Biochemist: What are we starting from, and how does the binder sit? The target is dCTP deaminase from Paenibacillus: MILADVDILKLIRSKELIVTEFREQNLRPNGIRVHLSNEVITYASDQVVDLRNSVEVSTIKLQIDEDQGYILKPNEFILMATKEQILTPKNIIGYLEGRSTIARLGLSIHCTSGVIDNMYGEKRSIVLEIKNTGPLSVRLYPNAPIGMLMFHQLTNDVQQAAQSQYKNQDSVQGPNLRFTNGG

The starting design is a 72-residue minibinder: GEARRRYGRRTPSIDLSRFPWRVQRRVLRKIRDYVRENGPRAEYEEMLEIAREVLRENGYDPDDDDDDRRRR

This is the structural model for those sequences.
Amino acid sequence: MILADVDILKLIRSKELIVTEFREQNLRPNGIRVHLSNEVITYASDQVVDLRNSVEVSTIKLQIDEDQGYILKPNEFILMATKEQILTPKNIIGYLEGRSTIARLGLSIHCTSGVIDNMYGEKRSIVLEIKNTGPLSVRLYPNAPIGMLMFHQLTNDVQQAAQSQYKNQDSVQGPNLRFTNGG
Amino acid sequence: GEARRRYGRRTPSIDLSRFPWRVQRRVLRKIRDYVRENGPRAEYEEMLEIAREVLRENGYDPDDDDDDRRRR
């Protein structure tokens, strides 16, 4: 069951749903507008990643200037996060969708990772996998609206914590590649 | 040897977030140029040294973890 604006607002006001920096102007009929943070992770080198082996991937971490932003060139891929941190009750999960304006520029804001698992009482930013599939360079600014977060009510409270290598993160991180035998 | 032990603890991430944006971009550009010229042979330790050299050229001490005096 997808939550409507009145359901979302009720849960925010009762503090069952936490959205940091929430403003009512960002409430949409079936979700909330979310915004870019100021941190970027980009891959440093041309590596072969072998999914059968545990390997560390070289990355560069940046903090974007609010006035100049980050110019994302065609075919470039970066990791960012939402400015907002989210904590859902145990019977609610999130789903992230792109905005139509961003989509028309050819930018993806997730790479098939739109489902935001239940956080199990741990507030976190939503990681964005941003790929420019279009022909134009796009300048990304901190605090710019980037997507919409929808909320889905589960039929019961989750009983198993999602296992995540990114648990308790306050900032965006690169991938944790931990593959062993048969992975 | 034993000098190898210190280098074996290097992290693969180069964190530029504490420096001014113009410096971050300069480091990023130099690292990307190096990677473009070397392809799969590009080495993390050389990328790190490139970052350190650019930081020194811009008045930063790459071995100093205290950045509150350098956020201008």

Structural biologist: All structures and changes in binding here come from computation, not measurement. A binder strand pairs with the target's backbone at Thr59 and Lys61. Beside it, the binder's Leu16 and first helix cover target Ile60 and Leu62, while Met47 on its second helix meets target Ala44 and Ser45.

Biochemist: What happens in the first trial, P12T/W21Y?

Structural biologist: Binder Pro12, in the pairing strand, touches target Glu56 and Val57, and Trp21, on the first helix, lies against target Leu62 through Asp65, Gln68 and Tyr70. Predicted binding is greatly reduced, with no reliable pose. Tyrosine may cover that patch less fully, though either substitution could be responsible.

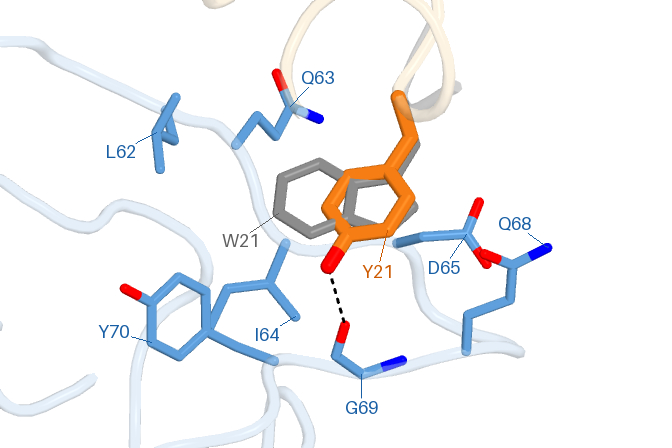
W21Y near target Leu62, Gln68 and Tyr70, with the old side chain gray, the new one orange and target residues blue. Only one of the repeated predictions is pictured each time, with dashes for its possible hydrogen bonds; only those that persist from model to model count as bonds in the text.

Biochemist: And I14K/L16M/M47Q?

Structural biologist: Binder Ile14 pairs with the target strand, Leu16 covers target Ile60 and Leu62, and Met47 meets target Ala44 and Ser45. The set is predicted to be very damaging. No convincing complex emerges, perhaps because two hydrophobic side chains become polar.

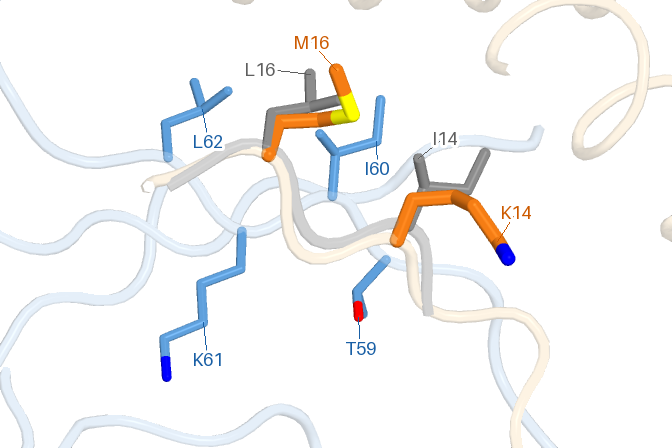
I14K and L16M beside target Thr59 through Leu62.

Biochemist: What about P12V/W21N/Q24R?

Structural biologist: Along with Pro12 and Trp21, this replaces binder Gln24, which touches target Leu62 and hydrogen-bonds to the Gln63 backbone. The modelled interface deteriorates sharply, leaving the placement uncertain. Asparagine lacks tryptophan's broad surface, which is one plausible contribution.

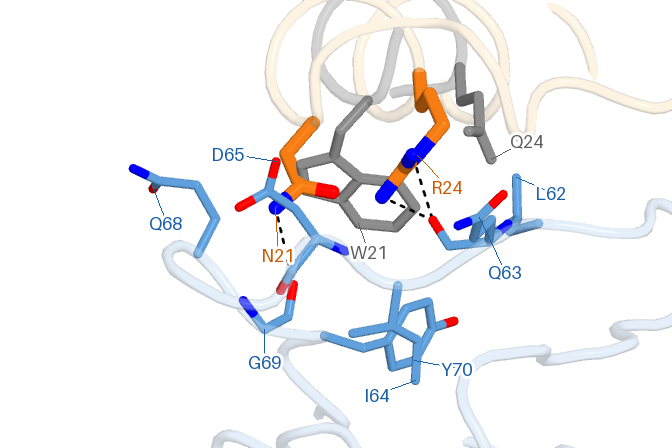
W21N and Q24R near target Leu62, Gln63 and Tyr70.

Biochemist: How does L16D/P40V fare?

Structural biologist: Both sit in binder loops, Leu16 on target Ile60 and Leu62, and Pro40 just grazing target Asp46. The pair is predicted to impair binding severely. There is no dependable pose, but burying a carboxylate against hydrophobic side chains would probably be costly.

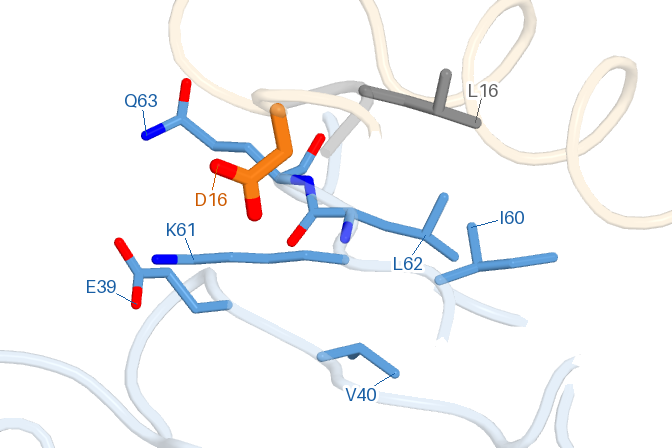
L16D, laid onto the earlier pose, near target Ile60 and Leu62.

Biochemist: And D15R/R32K?

Structural biologist: Binder Asp15 rests against target Lys61. Arg32, on the first helix, hydrogen-bonds to target Thr42 and Tyr70 and forms a salt bridge with Glu76. Predicted binding is much reduced, and the pose is unresolved. Arg15 might repel target Lys61, while lysine may not reproduce arginine's spread of hydrogen bonds.

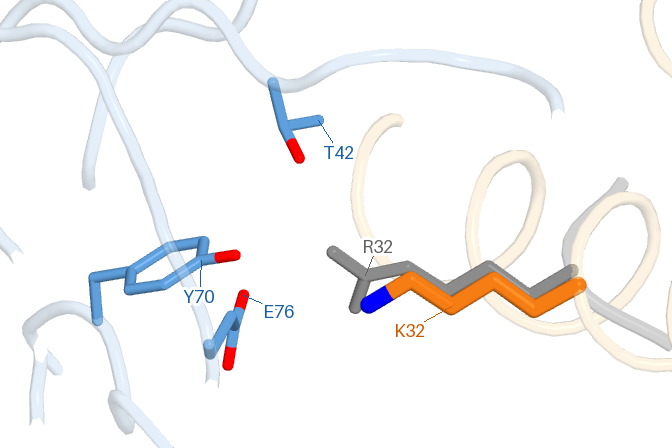
R32K, laid onto the earlier pose, with target Thr42, Tyr70 and Glu76.

Biochemist: What does P12V/Q24F do?

Structural biologist: Binder Pro12 meets target Glu56 and Val57, and Gln24 meets target Leu62 and Gln63. Replacing both is predicted to be highly damaging, with no trustworthy placement. Phenylalanine cannot make glutamine's side-chain hydrogen bond, which may be part of the cost.

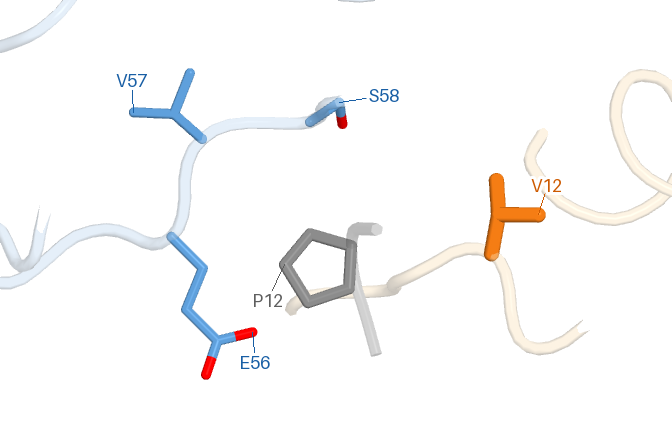
P12V, laid onto the earlier pose, beside target Glu56, Val57 and Ser58.

Biochemist: What about R10N/P12L/S13T?

Structural biologist: Binder Arg10, in a loop, has no lasting contact. Pro12 bonds to target Thr59 through its backbone, and Ser13 also hydrogen-bonds to Thr59. The combination is predicted to improve binding and becomes the best design so far.

The pose shifts. Asn10 touches target Val55, both Asn10 and Leu12 make backbone hydrogen bonds with target Val57, and Thr13 keeps the Thr59 bond, although binder Arg25 loses its bond to target Gln68. Leucine has the backbone NH that proline lacks, so longer strand pairing is a likely explanation, though no substitution is tested alone.

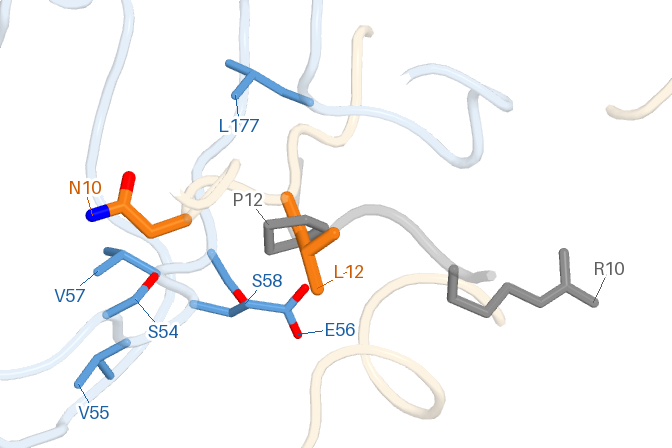
P12L and R10N near target Val55, Val57 and Leu177.

Biochemist: And A3L/R4A on that background?

Structural biologist: Near the binder's N terminus, Ala3 has no steady partner and Arg4 touches target Gly183. Predicted binding is improved, so both substitutions are kept. Neither new residue holds a target contact, but binder Tyr7 now meets target Gln173 and Thr11 meets target Val57. The benefit may be indirect.

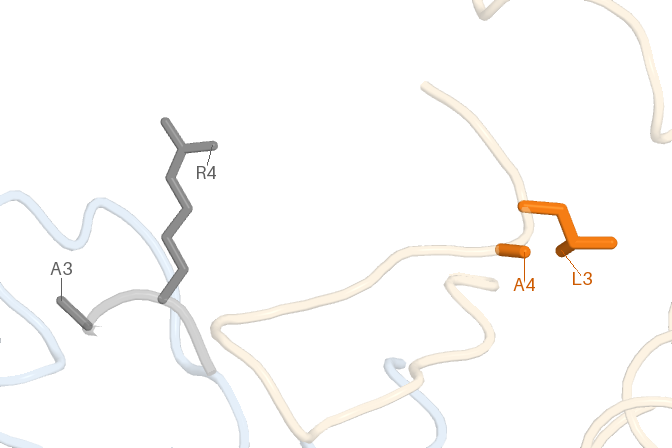
R4A and A3L, with the old binder laid onto the new pose and no target residue close enough to draw.

Biochemist: How about N10R/W21Y?

Structural biologist: Binder Asn10 now touches target Val55 and Leu177 and hydrogen-bonds to the Leu177 backbone, while Trp21 occupies its original patch. The modelled interface deteriorates greatly. In a shifted pose, Arg10 gains a salt bridge to target Glu56 as binder Arg6 loses its own, and it leaves Leu177. Tyr21 bonds to the backbone of target Gly69 but gives up Leu62 and Tyr70. The new polar contacts apparently cannot repay the lost packing.

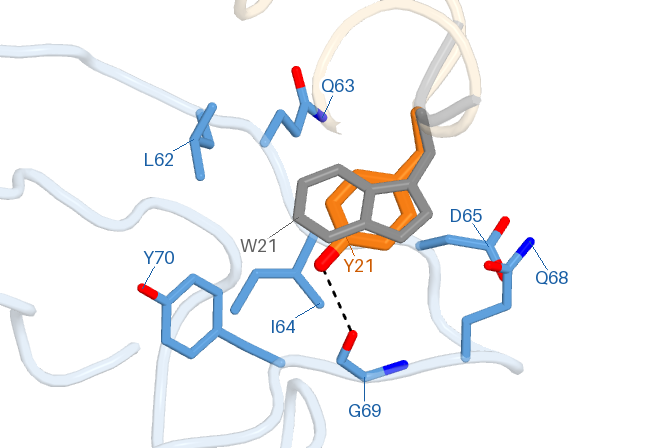
W21Y with target Leu62, Gly69 and Tyr70.

Biochemist: What happens with Q24E/R32E?

Structural biologist: Binder Gln24 bonds to the target's Gln63 backbone, and Arg32 to target Tyr70 and Glu76. This is predicted to impair binding heavily, and no clear pose remains. Glu24 cannot donate glutamine's hydrogen bond, and Glu32 would face the target's negative Glu76, so both may contribute.

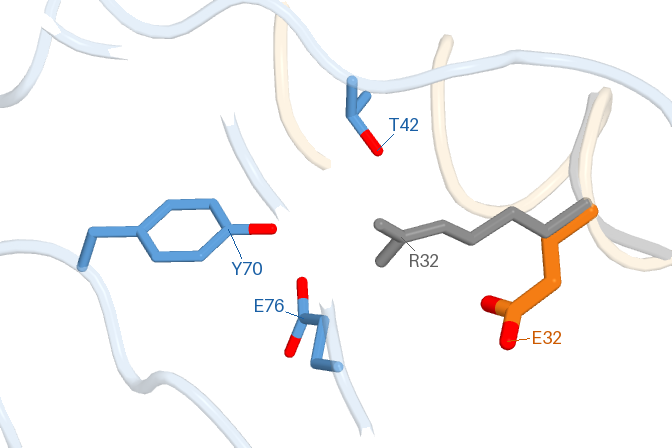
R32E, laid onto the earlier pose, near target Tyr70 and Glu76.

Biochemist: And E2A/R25L/Y44F?

Structural biologist: Binder Glu2 has no stable contact, while on the helices Arg25 brushes target Gln68 and Tyr44 brushes target Ser58. The set is predicted to be advantageous and is carried forward. Ala2 and Leu25 make no steady contact and Phe44 still only skims Ser58, so the contacts do not explain the gain.

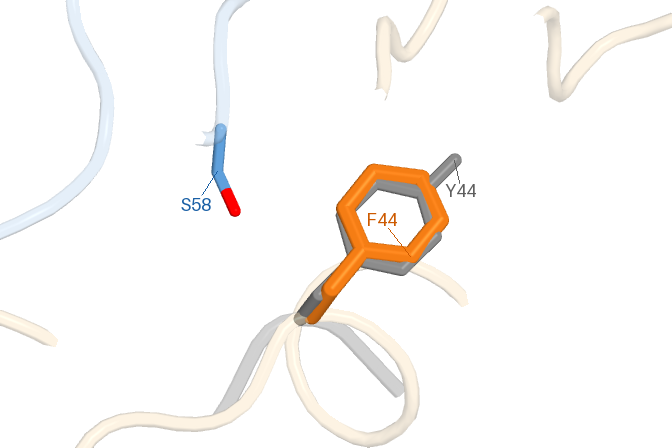
Y44F beside target Ser58.

Biochemist: What does L12P/L28D/G39P give?

Structural biologist: Binder Leu12 pairs with target Val57 and Thr59, Leu28 on the first helix covers target Ile60, and loop residue Gly39 lies at the edge of target Asp46. Predicted binding is sharply reduced. Pro39 rests on Asp46, but Pro12 loses the Val57 bond, Asp28 scarcely reaches Ile60, and binder Arg32 loses target Tyr70 and Glu76. Shorter pairing and a charge at a hydrophobic site are both plausible causes.

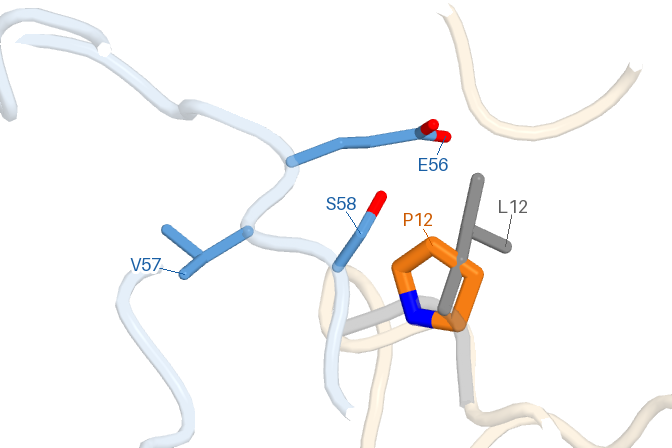
L12P alongside target Glu56, Val57 and Ser58.

Biochemist: What about N10R/T13S?

Structural biologist: Both restore starting residues. Binder Asn10 links target Val55, Val57 and Leu177, and Thr13 bonds to target Thr59 while touching Ile60 and Lys61. The reversal is predicted to be very damaging. Arg10 keeps only the Val57 backbone bond and Ser13 only the Thr59 bond, suggesting that asparagine's fit, threonine's methyl group or both matter.

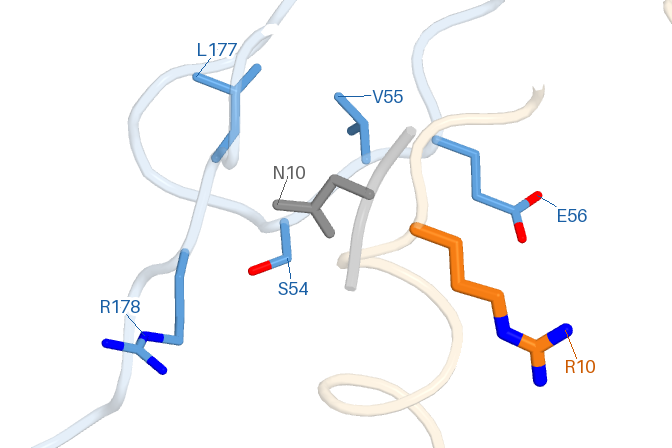
N10R near target Val55, Glu56 and Leu177.

Biochemist: And N10R/L12V/T13E?

Structural biologist: These binder residues run along the target from Val55 to Lys61, with Asn10 also holding Leu177. Predicted binding is reduced. Here Arg10 keeps target Leu177 and adds Ser54 and Arg178, Val12 preserves the pairing, and Glu13 touches target Lys61 but loses the Thr59 bond. Keeping Leu177 may help explain why the loss is smaller than with N10R/T13S.

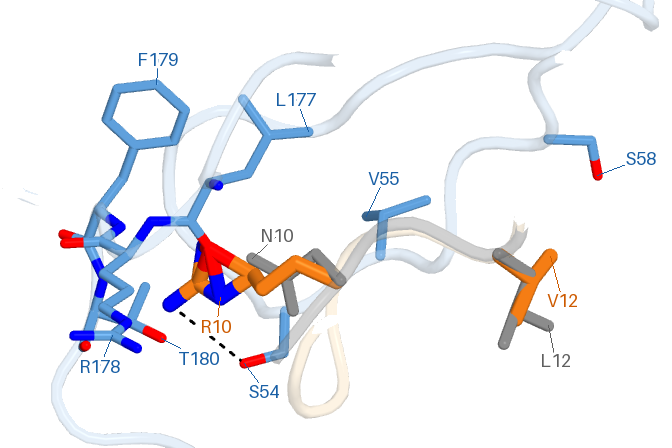
N10R and L12V with target Ser54, Ser58, Leu177 and Arg178.

Biochemist: How does R6Q/D15S/F44Y compare?

Structural biologist: Binder Arg6, on the first strand, forms a salt bridge with target Glu56, Asp15 lies against target Lys61, and Phe44 grazes target Ser58. The modelled interface deteriorates. Gln6 has no lasting partner, Ser15 hardly reaches Lys61, and Tyr44 remains peripheral. Weaker charge complementarity is a reasonable inference.

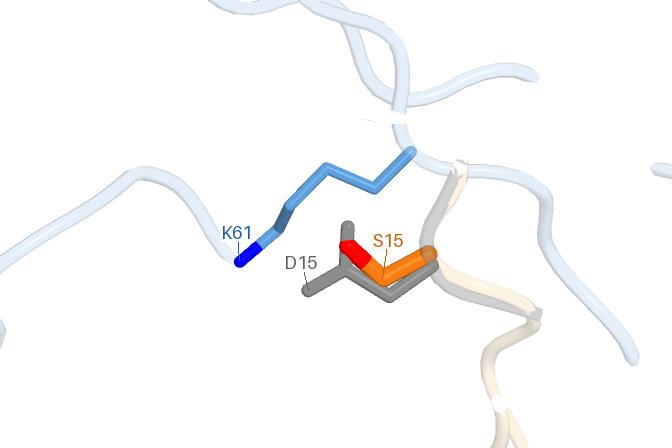
D15S next to target Lys61.

Biochemist: What about N10K/I31Y/P40K?

Structural biologist: Binder Asn10 bonds to the target's Leu177 backbone, Ile31 on the first helix covers target Ile60, and Pro40 skims target Asp46. The set is predicted to impair binding greatly. Lys10 touches Leu177 without that bond, and Lys40 stays marginal. Tyr31 turns to target Ala44, and binder Leu28 also leaves Ile60, so uncovering this hydrophobic residue may contribute.

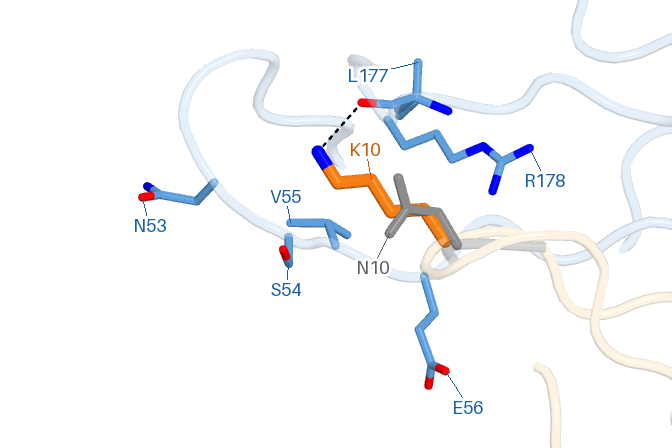
N10K near target Ser54, Val55 and Leu177.

Biochemist: And N10I/D15N?

Structural biologist: Binder Asn10 contacts target Val55 and Leu177, and Asp15 meets target Lys61. Predicted binding is much reduced. Ile10 lies against target Asn176 through Arg178 but loses Val55 and the Leu177 hydrogen bond. Asn15 still touches Lys61, without a negative charge. Packing alone seems a poor replacement for those polar interactions.

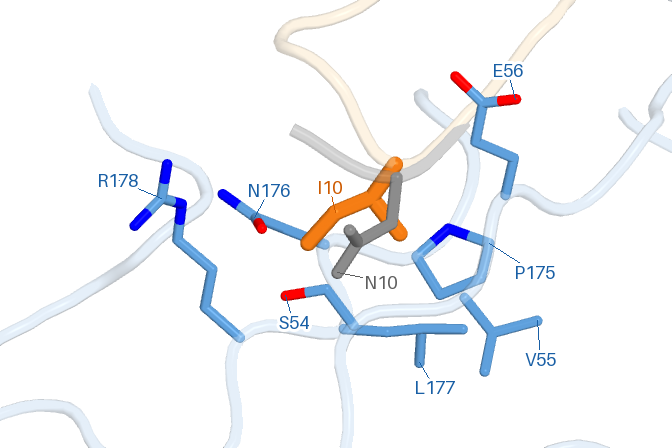
N10I beside target Asn176, Leu177 and Arg178.

Biochemist: Which design comes out best overall?

Structural biologist: The one carrying E2A/A3L/R4A/R10N/P12L/S13T/R25L/Y44F. Its predicted binding is greatly improved over the start, and its interface is modelled with confidence. Its sequence is: GALARRYGRNTLTIDLSRFPWRVQLRVLRKIRDYVRENGPRAEFEEMLEIAREVLRENGYDPDDDDDDRRRR

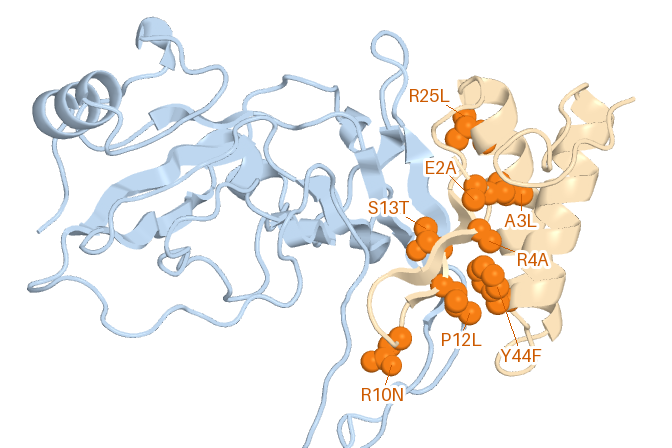
The final complex, with the target pale blue, the binder pale orange and side chains that differ from the start as orange spheres.

Biochemist: So what does this target want from a binder?

Structural biologist: The substitutions come in groups, so individual preferences are inferences. The predictions favor extended backbone pairing with target Val57, Thr59 and Lys61. On the binder, that means asparagine at 10 to reach target Leu177, a residue with a backbone NH at 12, such as leucine, and threonine at 13.

They also favor hydrophobic binder residues at 16, 28 and 31 over target Ile60 and Leu62, tryptophan's broad ring at 21, a hydrogen-bond donor such as glutamine at 24, and Met47 against target Ala44 and Ser45. Around these, binder Arg6, Asp15 and Arg32 complement target Glu56, Lys61 and Glu76, respectively.

The predictions disfavor designs that put proline at 12, replace Asn10, shrink Trp21, place aspartate on the hydrophobic patch, or remove or reverse those complementary charges.